Side-chain replacements in a minibinder against bacterial methylmalonyl-CoA mutase

The site on bacterial methylmalonyl-CoA mutase poses a problem of mixed chemistry. A strand offers backbone hydrogen-bonding groups and nonpolar side chains, while the surrounding helices and loops mix acidic, basic, amide and aliphatic groups. A binder must cover the nonpolar surface and compensate the polar groups for the water it displaces. Every structure and binding effect described here comes from computation, and none is measured.

Target sequence: METKRKPRILIGSIGLDGHELGALIVSRALQDAGMEVVYLGLNLTPDQVVETAIQEDVDIIGISSMSGIHLEALSDLLEDLKKSGAENISVIAGGIIPQEDLKGLEDLGVKGVFPSGSTTSEIINFINKNLLKNHQSA

Starting binder, 63 residues: PYRLSDALLRRIAERARERLRAMGFKVDGIEVRQEGDRVIVRLRLGEKTMAVIIPPQNWSRYL

Folding the sequences together gives this model.
Amino acid sequence: METKRKPRILIGSIGLDGHELGALIVSRALQDAGMEVVYLGLNLTPDQVVETAIQEDVDIIGISSMSGIHLEALSDLLEDLKKSGAENISVIAGGIIPQEDLKGLEDLGVKGVFPSGSTTSEIINFINKNLLKNHQSA
Amino acid sequence: PYRLSDALLRRIAERARERLRAMGFKVDGIEVRQEGDRVIVRLRLGEKTMAVIIPPQNWSRYL
Repeated sequence: METKRKPRILIGSIGLDGHELGALIVSRALQDAGMEVVYLGLNLTPDQVVETAIQEDVDIIGISSMSGIHLEALSDLLEDLKKSGAENISVIAGGIIPQEDLKGLEDLGVKGVFPSGSTTSEIINFINKNLLKNHQSA
Repeated sequence: PYRLSDALLRRIAERARERLRAMGFKVDGIEVRQEGDRVIVRLRLGEKTMAVIIPPQNWSRYL
């Protein structure tokens, strides 16, 4: 019965790592582009992110990062999605992400990585393209 | 789960609105409720909406 709905994107940061200003700038750009935003802020645990993503029926989890421990946090997040049967929800990451971590994030299953300097348009375009693919798979 | 008073829920919602307004969001409506251990603030932005969902460890950031 559901007609095509707007993409719903969760935005937050796991642990003490996060830059609220950057996350809110991205959130505003997503909202302006017609997407629905669920903002969780900072200081989250992976299970809190997954629980909220399921409850709010989000399409994508966007994690903002400010440090180099993102691999462990994102690995835990992706494992929790798998355990919850919610692997249809894609994970993207942005912020201060060292270039040497890019391959590790891709290997973990992060669908898109947007380091410092990425434009909000790049993020929006990626989301639109990847939601079309994920929607067809669901 | 711990149930916050209506006064505290309204305070959390107002602080969330203040933060978004400081970022340039034009918030023209706000409602708040608690579901389990989460405070859910739904904001109206003209014809659009946004949710700010606040787990217990973050309540104090909005008080």

Each mutant is made from, and compared with, the working design, meaning the best design up to that point. Target residues are labelled as such, and all others belong to the binder.

(1) The binder is changed by N58→I, and a large impairment of binding is predicted. N58, in the second helix, hydrogen-bonds to the backbone of target L42. An isoleucine side chain cannot make this bond, and the mutant has no reliable placement on the target. The asparagine may therefore anchor this end of the binder.

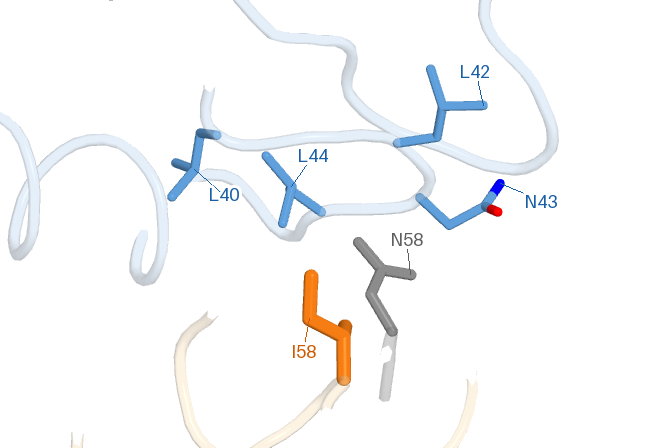
N58→I beside target L40, L42, N43 and L44, with the old side chain gray, the new one orange and target residues blue. In every panel, a dashed line is a polar contact in that particular model; the text follows the consensus of the predictions, so the two can differ.

(2) The computed verdict on Y62→I is greatly reduced binding. Y62, also in the second helix, only grazes target E20 and Y39, yet the mutant yields no dependable complex. Such light contacts do not explain the result, although the ring may help support the binder's own fold.

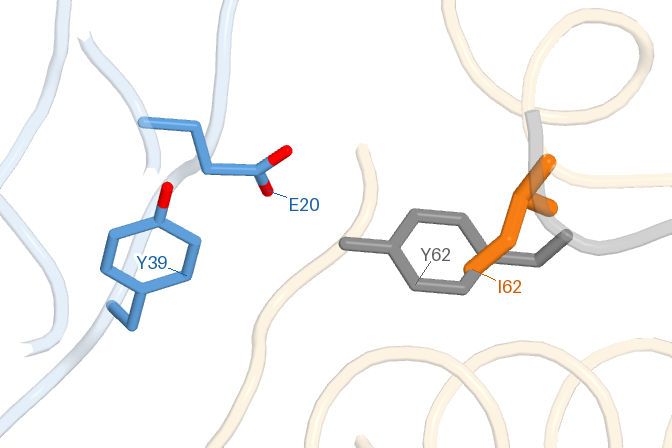
Y62→I near target E20 and Y39.

(3) The A51→I mutant is predicted to lose affinity. A51 lies in the third strand, where its backbone pairs with target V37 and Y39 and its methyl group rests against target V38. Isoleucine keeps the pairing but loses the side-chain contact, which suggests that it is too bulky to sit well here.

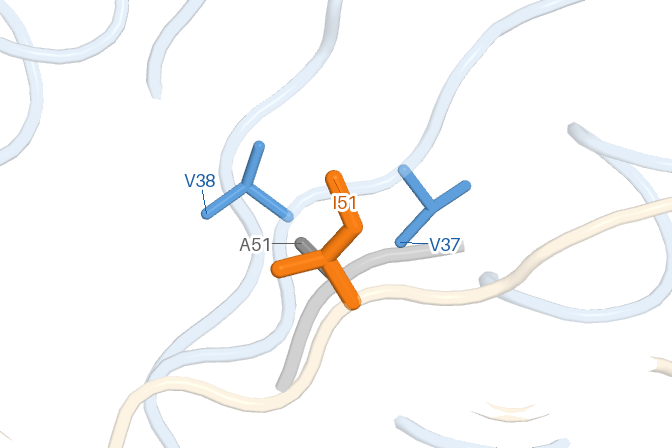
A51→I beside target V37 and V38.

(4) With F25→L + Y62→R, the binder is expected to rank far below the working design. Beforehand, the loop residue F25 lies against target R28, and Y62 brushes target E20 and Y39. With both rings gone, no trustworthy binding arrangement emerges. The effects cannot be separated, but the result is consistent with mutant 2, which also lacks Y62.

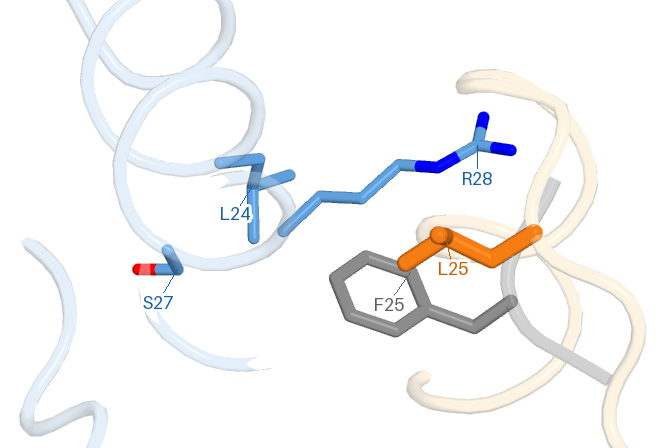
F25→L near target L24, S27 and R28.

(5) In summary, R19→K + I53→P is a large predicted setback. R19, in the first helix, forms a salt bridge with target E20. I53, in the third strand, contacts target V38, T52 and E56 and pairs with the backbone of target Y39. The mutant cannot be placed with confidence. Proline lacks an amide hydrogen and distorts strands, making it the likelier cause, though this mutant alone cannot show that.

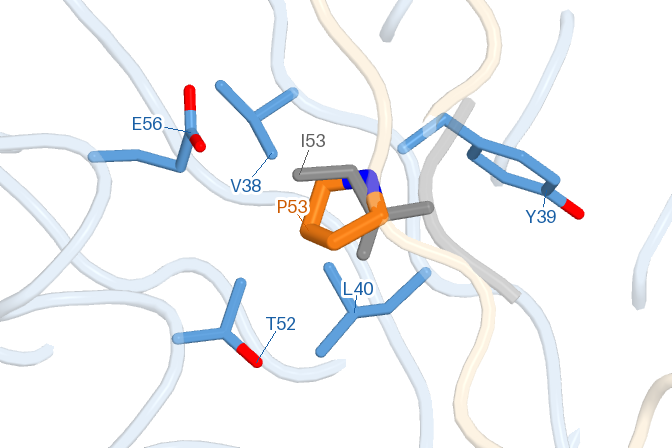
I53→P laid onto the earlier design's pose, beside target V38, Y39, L40, T52 and E56.

(6) For R19→K alone, modelled affinity improves over the working design. Lysine keeps the salt bridge with target E20 and adds contact with target L24, perhaps because its flexible hydrocarbon stem fits the leucine better. This result also points to the proline as the fault in mutant 5. K19 is carried forward.

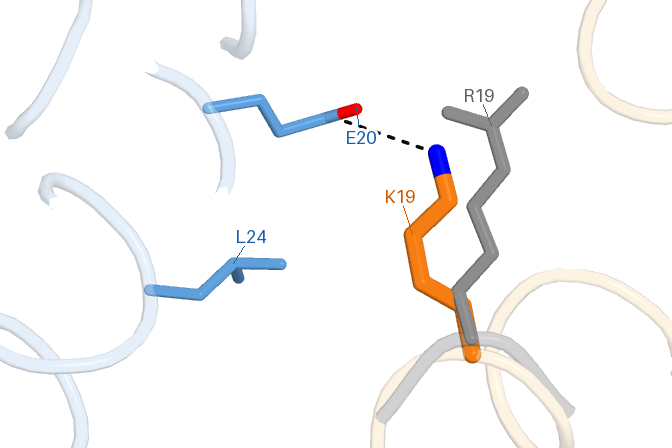
R19→K beside target E20 and L24.

(7) The binder is changed by R42→Q + A51→S, and predicted binding is impaired. R42, in the second strand, forms a salt bridge with target E56, whereas neutral glutamine finds no lasting partner. S51 preserves both the strand pairing and the contact with target V38. The lost charge pair is the more visible explanation, but neither replacement is tested alone.

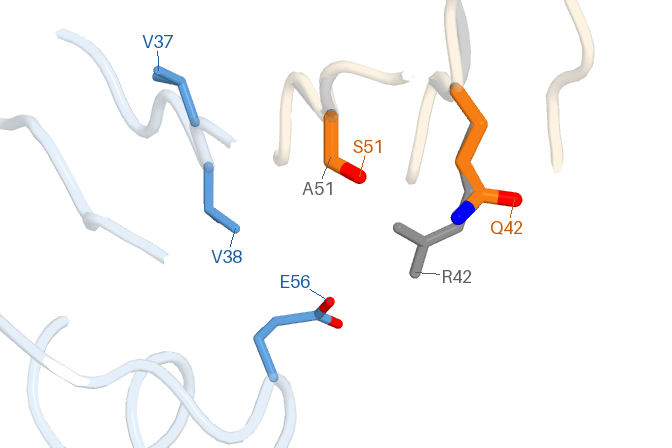
R42→Q + A51→S near target V37, V38 and E56.

(8) The predicted verdict on K48→R + Q57→H is reduced binding. In the third strand, R48 retains lysine's hydrogen bond to the backbone of target Q31 and adds packing against target Q31 and G34. In the second helix, Q57 hydrogen-bonds to target Q48 and the backbone of target N43, whereas histidine merely skims that region. Elsewhere, I53 gains contact with target L40 and P55 loses target L44. The missing hydrogen bonds plausibly outweigh the added packing.

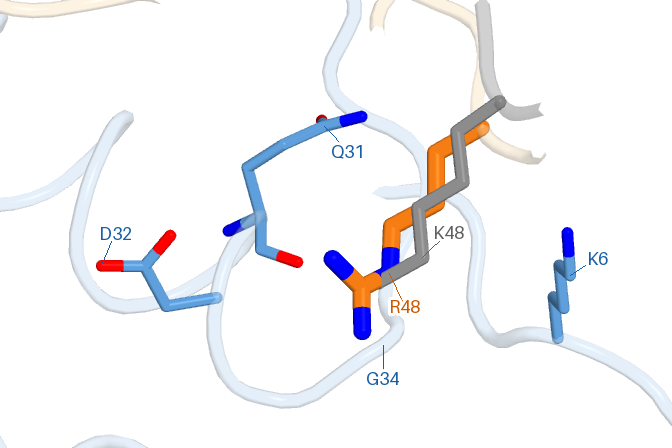
K48→R near target K6, Q31, D32 and G34.

(9) The A51→T + P55→L mutant gains computed affinity. T51 keeps the strand pairing and the contact with target V38, so a small branched side chain is accommodated. In the loop after the strand, P55 touches target L44, while leucine instead meets target Q48. F25 shifts from target S27 to Q31, I53 shifts from target T52 to L40, and R42 approaches the like-charged target R8. The gain may reflect a better overall fit and cannot be assigned to either replacement. Both are carried forward.

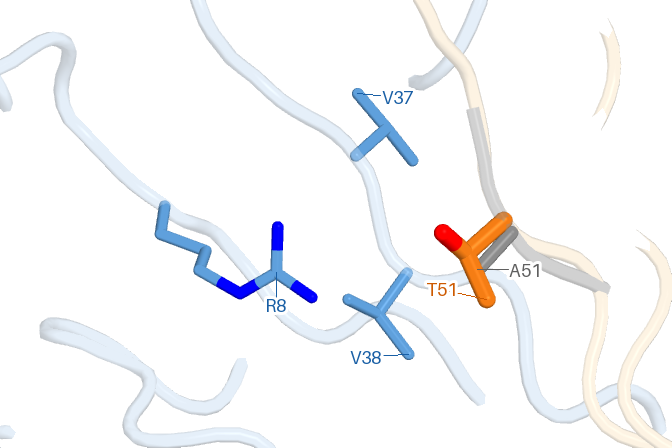
A51→T near target R8, V37 and V38.

(10) With F25→D + R38→E, the binder is predicted to rank far below the working design. R38, in the second strand, forms a salt bridge with target E51 and hydrogen-bonds to target T52 and the backbone of target Q48. Glutamate exchanges these for a hydrogen bond to target Q55 and brings negative charge toward an acidic helix, a likely penalty. D25 loses contact with target Q31 but forms a salt bridge with target R28, and K48 gains another with target D32. These do not rescue the mutant, in which K19 also loses target L24, M23 loses target L21, and G24 loses its backbone bond to target R28.

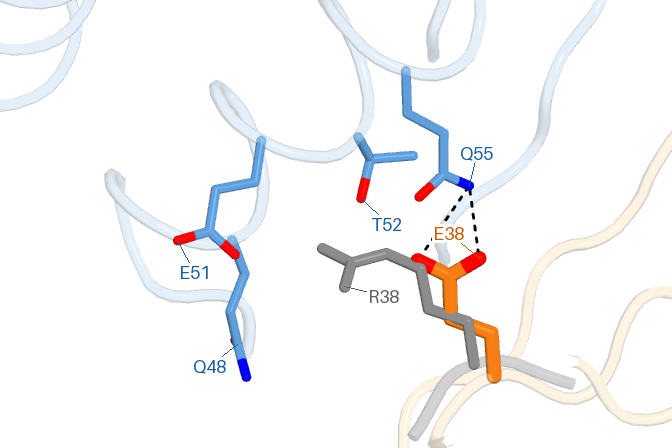
R38→E beside target Q48, E51, T52 and Q55.

(11) Overall, F25→Y + T49→V is a predicted setback. Y25 stays against target R28 and adds a hydrogen bond to its backbone, but leaves target Q31. V49, in the third strand, keeps threonine's main-chain bond to target Q31. The cost may arise farther away, since K19 loses target L24 and R38 switches its salt bridge from target E51 to E56.

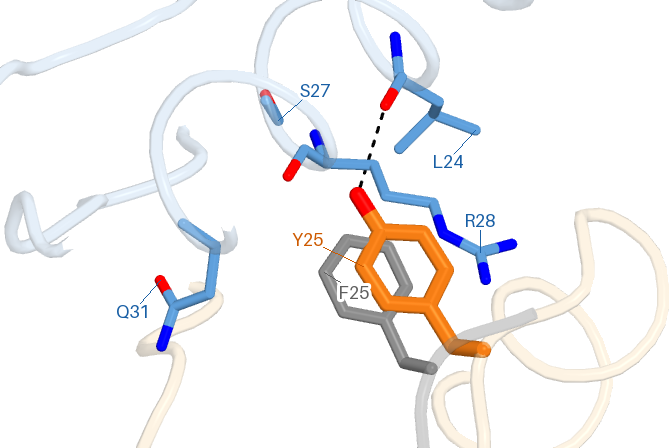
F25→Y near target L24, S27, R28 and Q31.

(12) For R38→Y + K48→S, modelled affinity declines from the working design. Y38 hydrogen-bonds to target E51 and lies against target E51 and Q55, but it lacks arginine's salt bridge and its bonds to target Q48 and T52. S48 hydrogen-bonds to target Q31 in place of lysine's bond to that residue's backbone. Both replacements remove positive charge, and the loss beside target E51 seems the likelier cost.

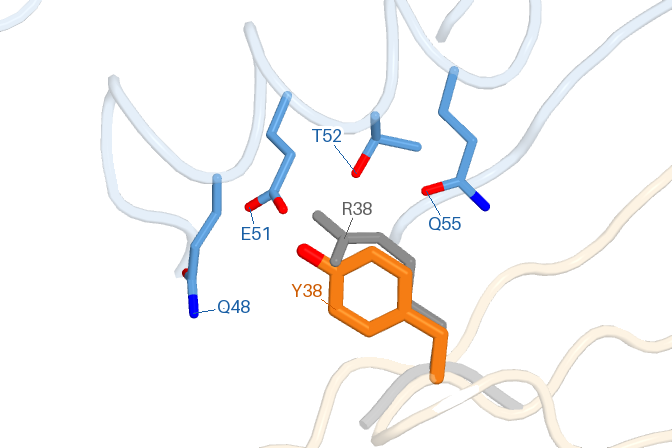
R38→Y beside target Q48, E51, T52 and Q55.

(13) Changing the binder by M50→I impairs predicted binding. From the third strand, M50 spans target V37 and Y39, whereas isoleucine touches only the valine. The long, unbranched methionine apparently provides the reach needed to meet the aromatic ring.

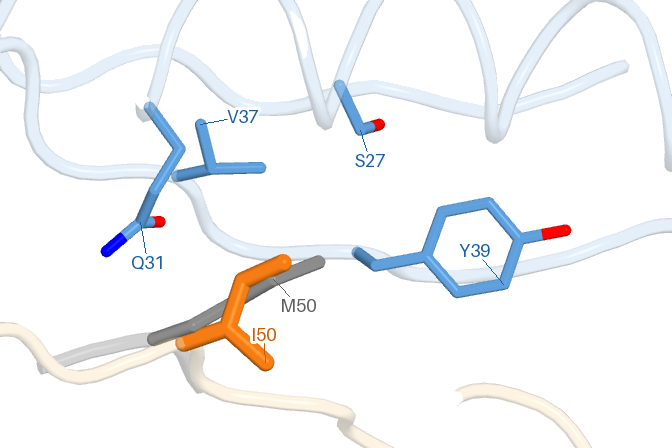
M50→I near target S27, Q31, V37 and Y39.

(14) The computed verdict on I53→V is essentially unchanged binding. Valine keeps the backbone pairing with target Y39 and the contacts with target L40 and E56, while trading target V38 for T52. Packing lapses between M23 and target I25, F25 and target Q31, and R38 and target E51, at no evident net cost. Either strand-favoring side chain appears adequate, and the working design retains I53.

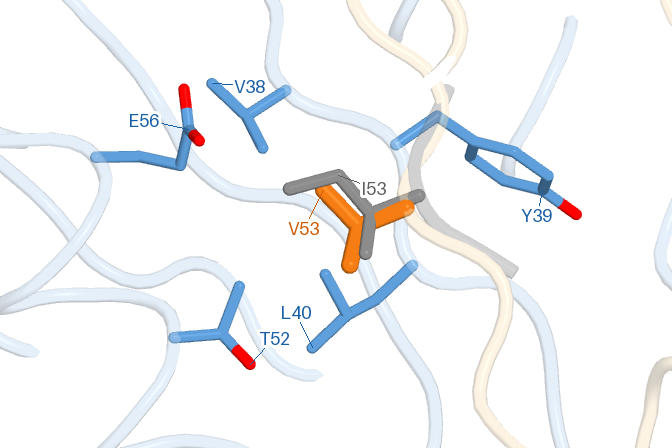
I53→V beside target V38, Y39, L40, T52 and E56.

(15) The R38→F + T51→I mutant is predicted to lose much of its affinity. F38 rests against target T52 and Q55 but cannot supply arginine's salt bridge or hydrogen bonds. I51 retains the strand pairing and, this time, the contact with target V38. K19 loses target L24, F25 loses target Q31, and R42 moves away from target R8. Lost polar bonding at position 38 probably matters, and mutant 3 suggests that isoleucine adds to the cost.

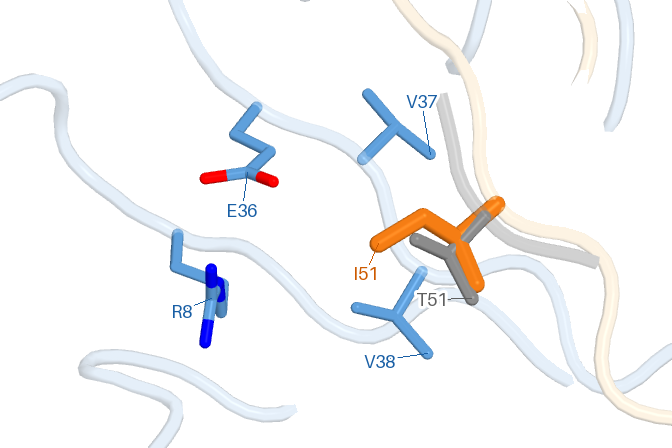
T51→I near target R8, E36, V37 and V38.

(16) With M23→V + F25→M, the binder is expected to rank above the working design. V23, in the first helix, keeps methionine's contacts with target L24 and I25 and its main-chain bond to target R28, but gives up target L21. M25 remains against target R28 and meets target S27 instead of Q31. Packing is also lost between K19 and target L24, R38 and target E51, and L45 and target Q31, so the contacts do not readily explain the gain. Both replacements are kept, their separate effects unknown.

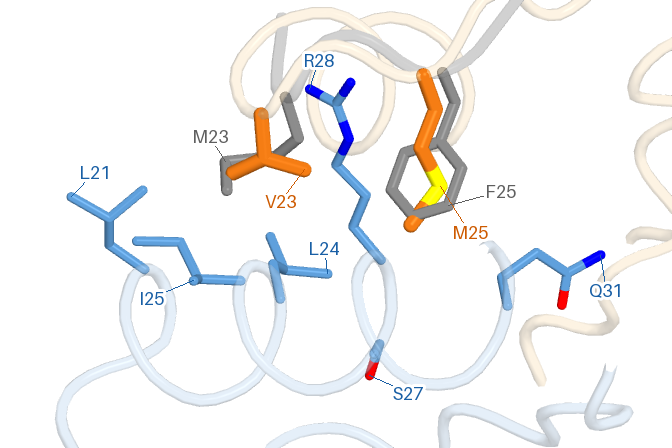
M23→V + F25→M near target L21, L24, I25, S27, R28 and Q31.

The best design overall is mutant 16, which differs from the start by R19→K + M23→V + F25→M + A51→T + P55→L. It is predicted to bind far better than the starting binder, and its interface is modelled with confidence.

Final binder: PYRLSDALLRRIAERAREKLRAVGMKVDGIEVRQEGDRVIVRLRLGEKTMTVIILPQNWSRYL

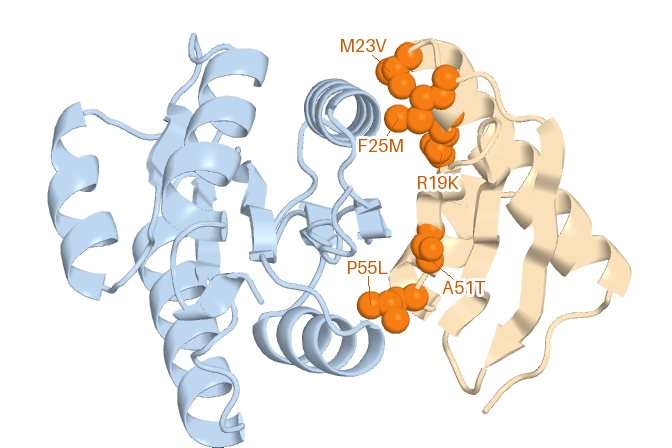
The final complex, with the target pale blue, the binder pale orange and the side chains that differ from the start shown as orange spheres.

The predictions favor a binder built around a strand that pairs, through positions 51 and 53, with the backbone of target V37 and Y39. Position 51 suits a small residue such as alanine or threonine, and position 53 suits isoleucine or valine. Alongside them, a long, flexible M50 covers target V37 and Y39, and V52 also meets that tyrosine.

Around this strand, the favored designs match the target's acids with positive side chains, notably lysine at 19 for target E20 and arginine at 38 for target E51, and they retain R42. They keep the amides Q57 and N58 for hydrogen bonds to the target loop at L42 and N43, and they keep Y62 despite its slight contact. Nonpolar residues complete the interface: V23 against target L24 and I25, M25 against target S27 and R28, and L55 against target L40 and Q48. Each of these last three is supported only as part of a paired replacement.

The predictions disfavor proline in the pairing strand and isoleucine at 50, 51, 58 or 62. On the less direct evidence of paired replacements, they also disfavor acidic or aromatic residues at 38 and histidine at 57. In these mutants, added contacts do not appear to make up for the loss of a well-placed salt bridge or hydrogen bond.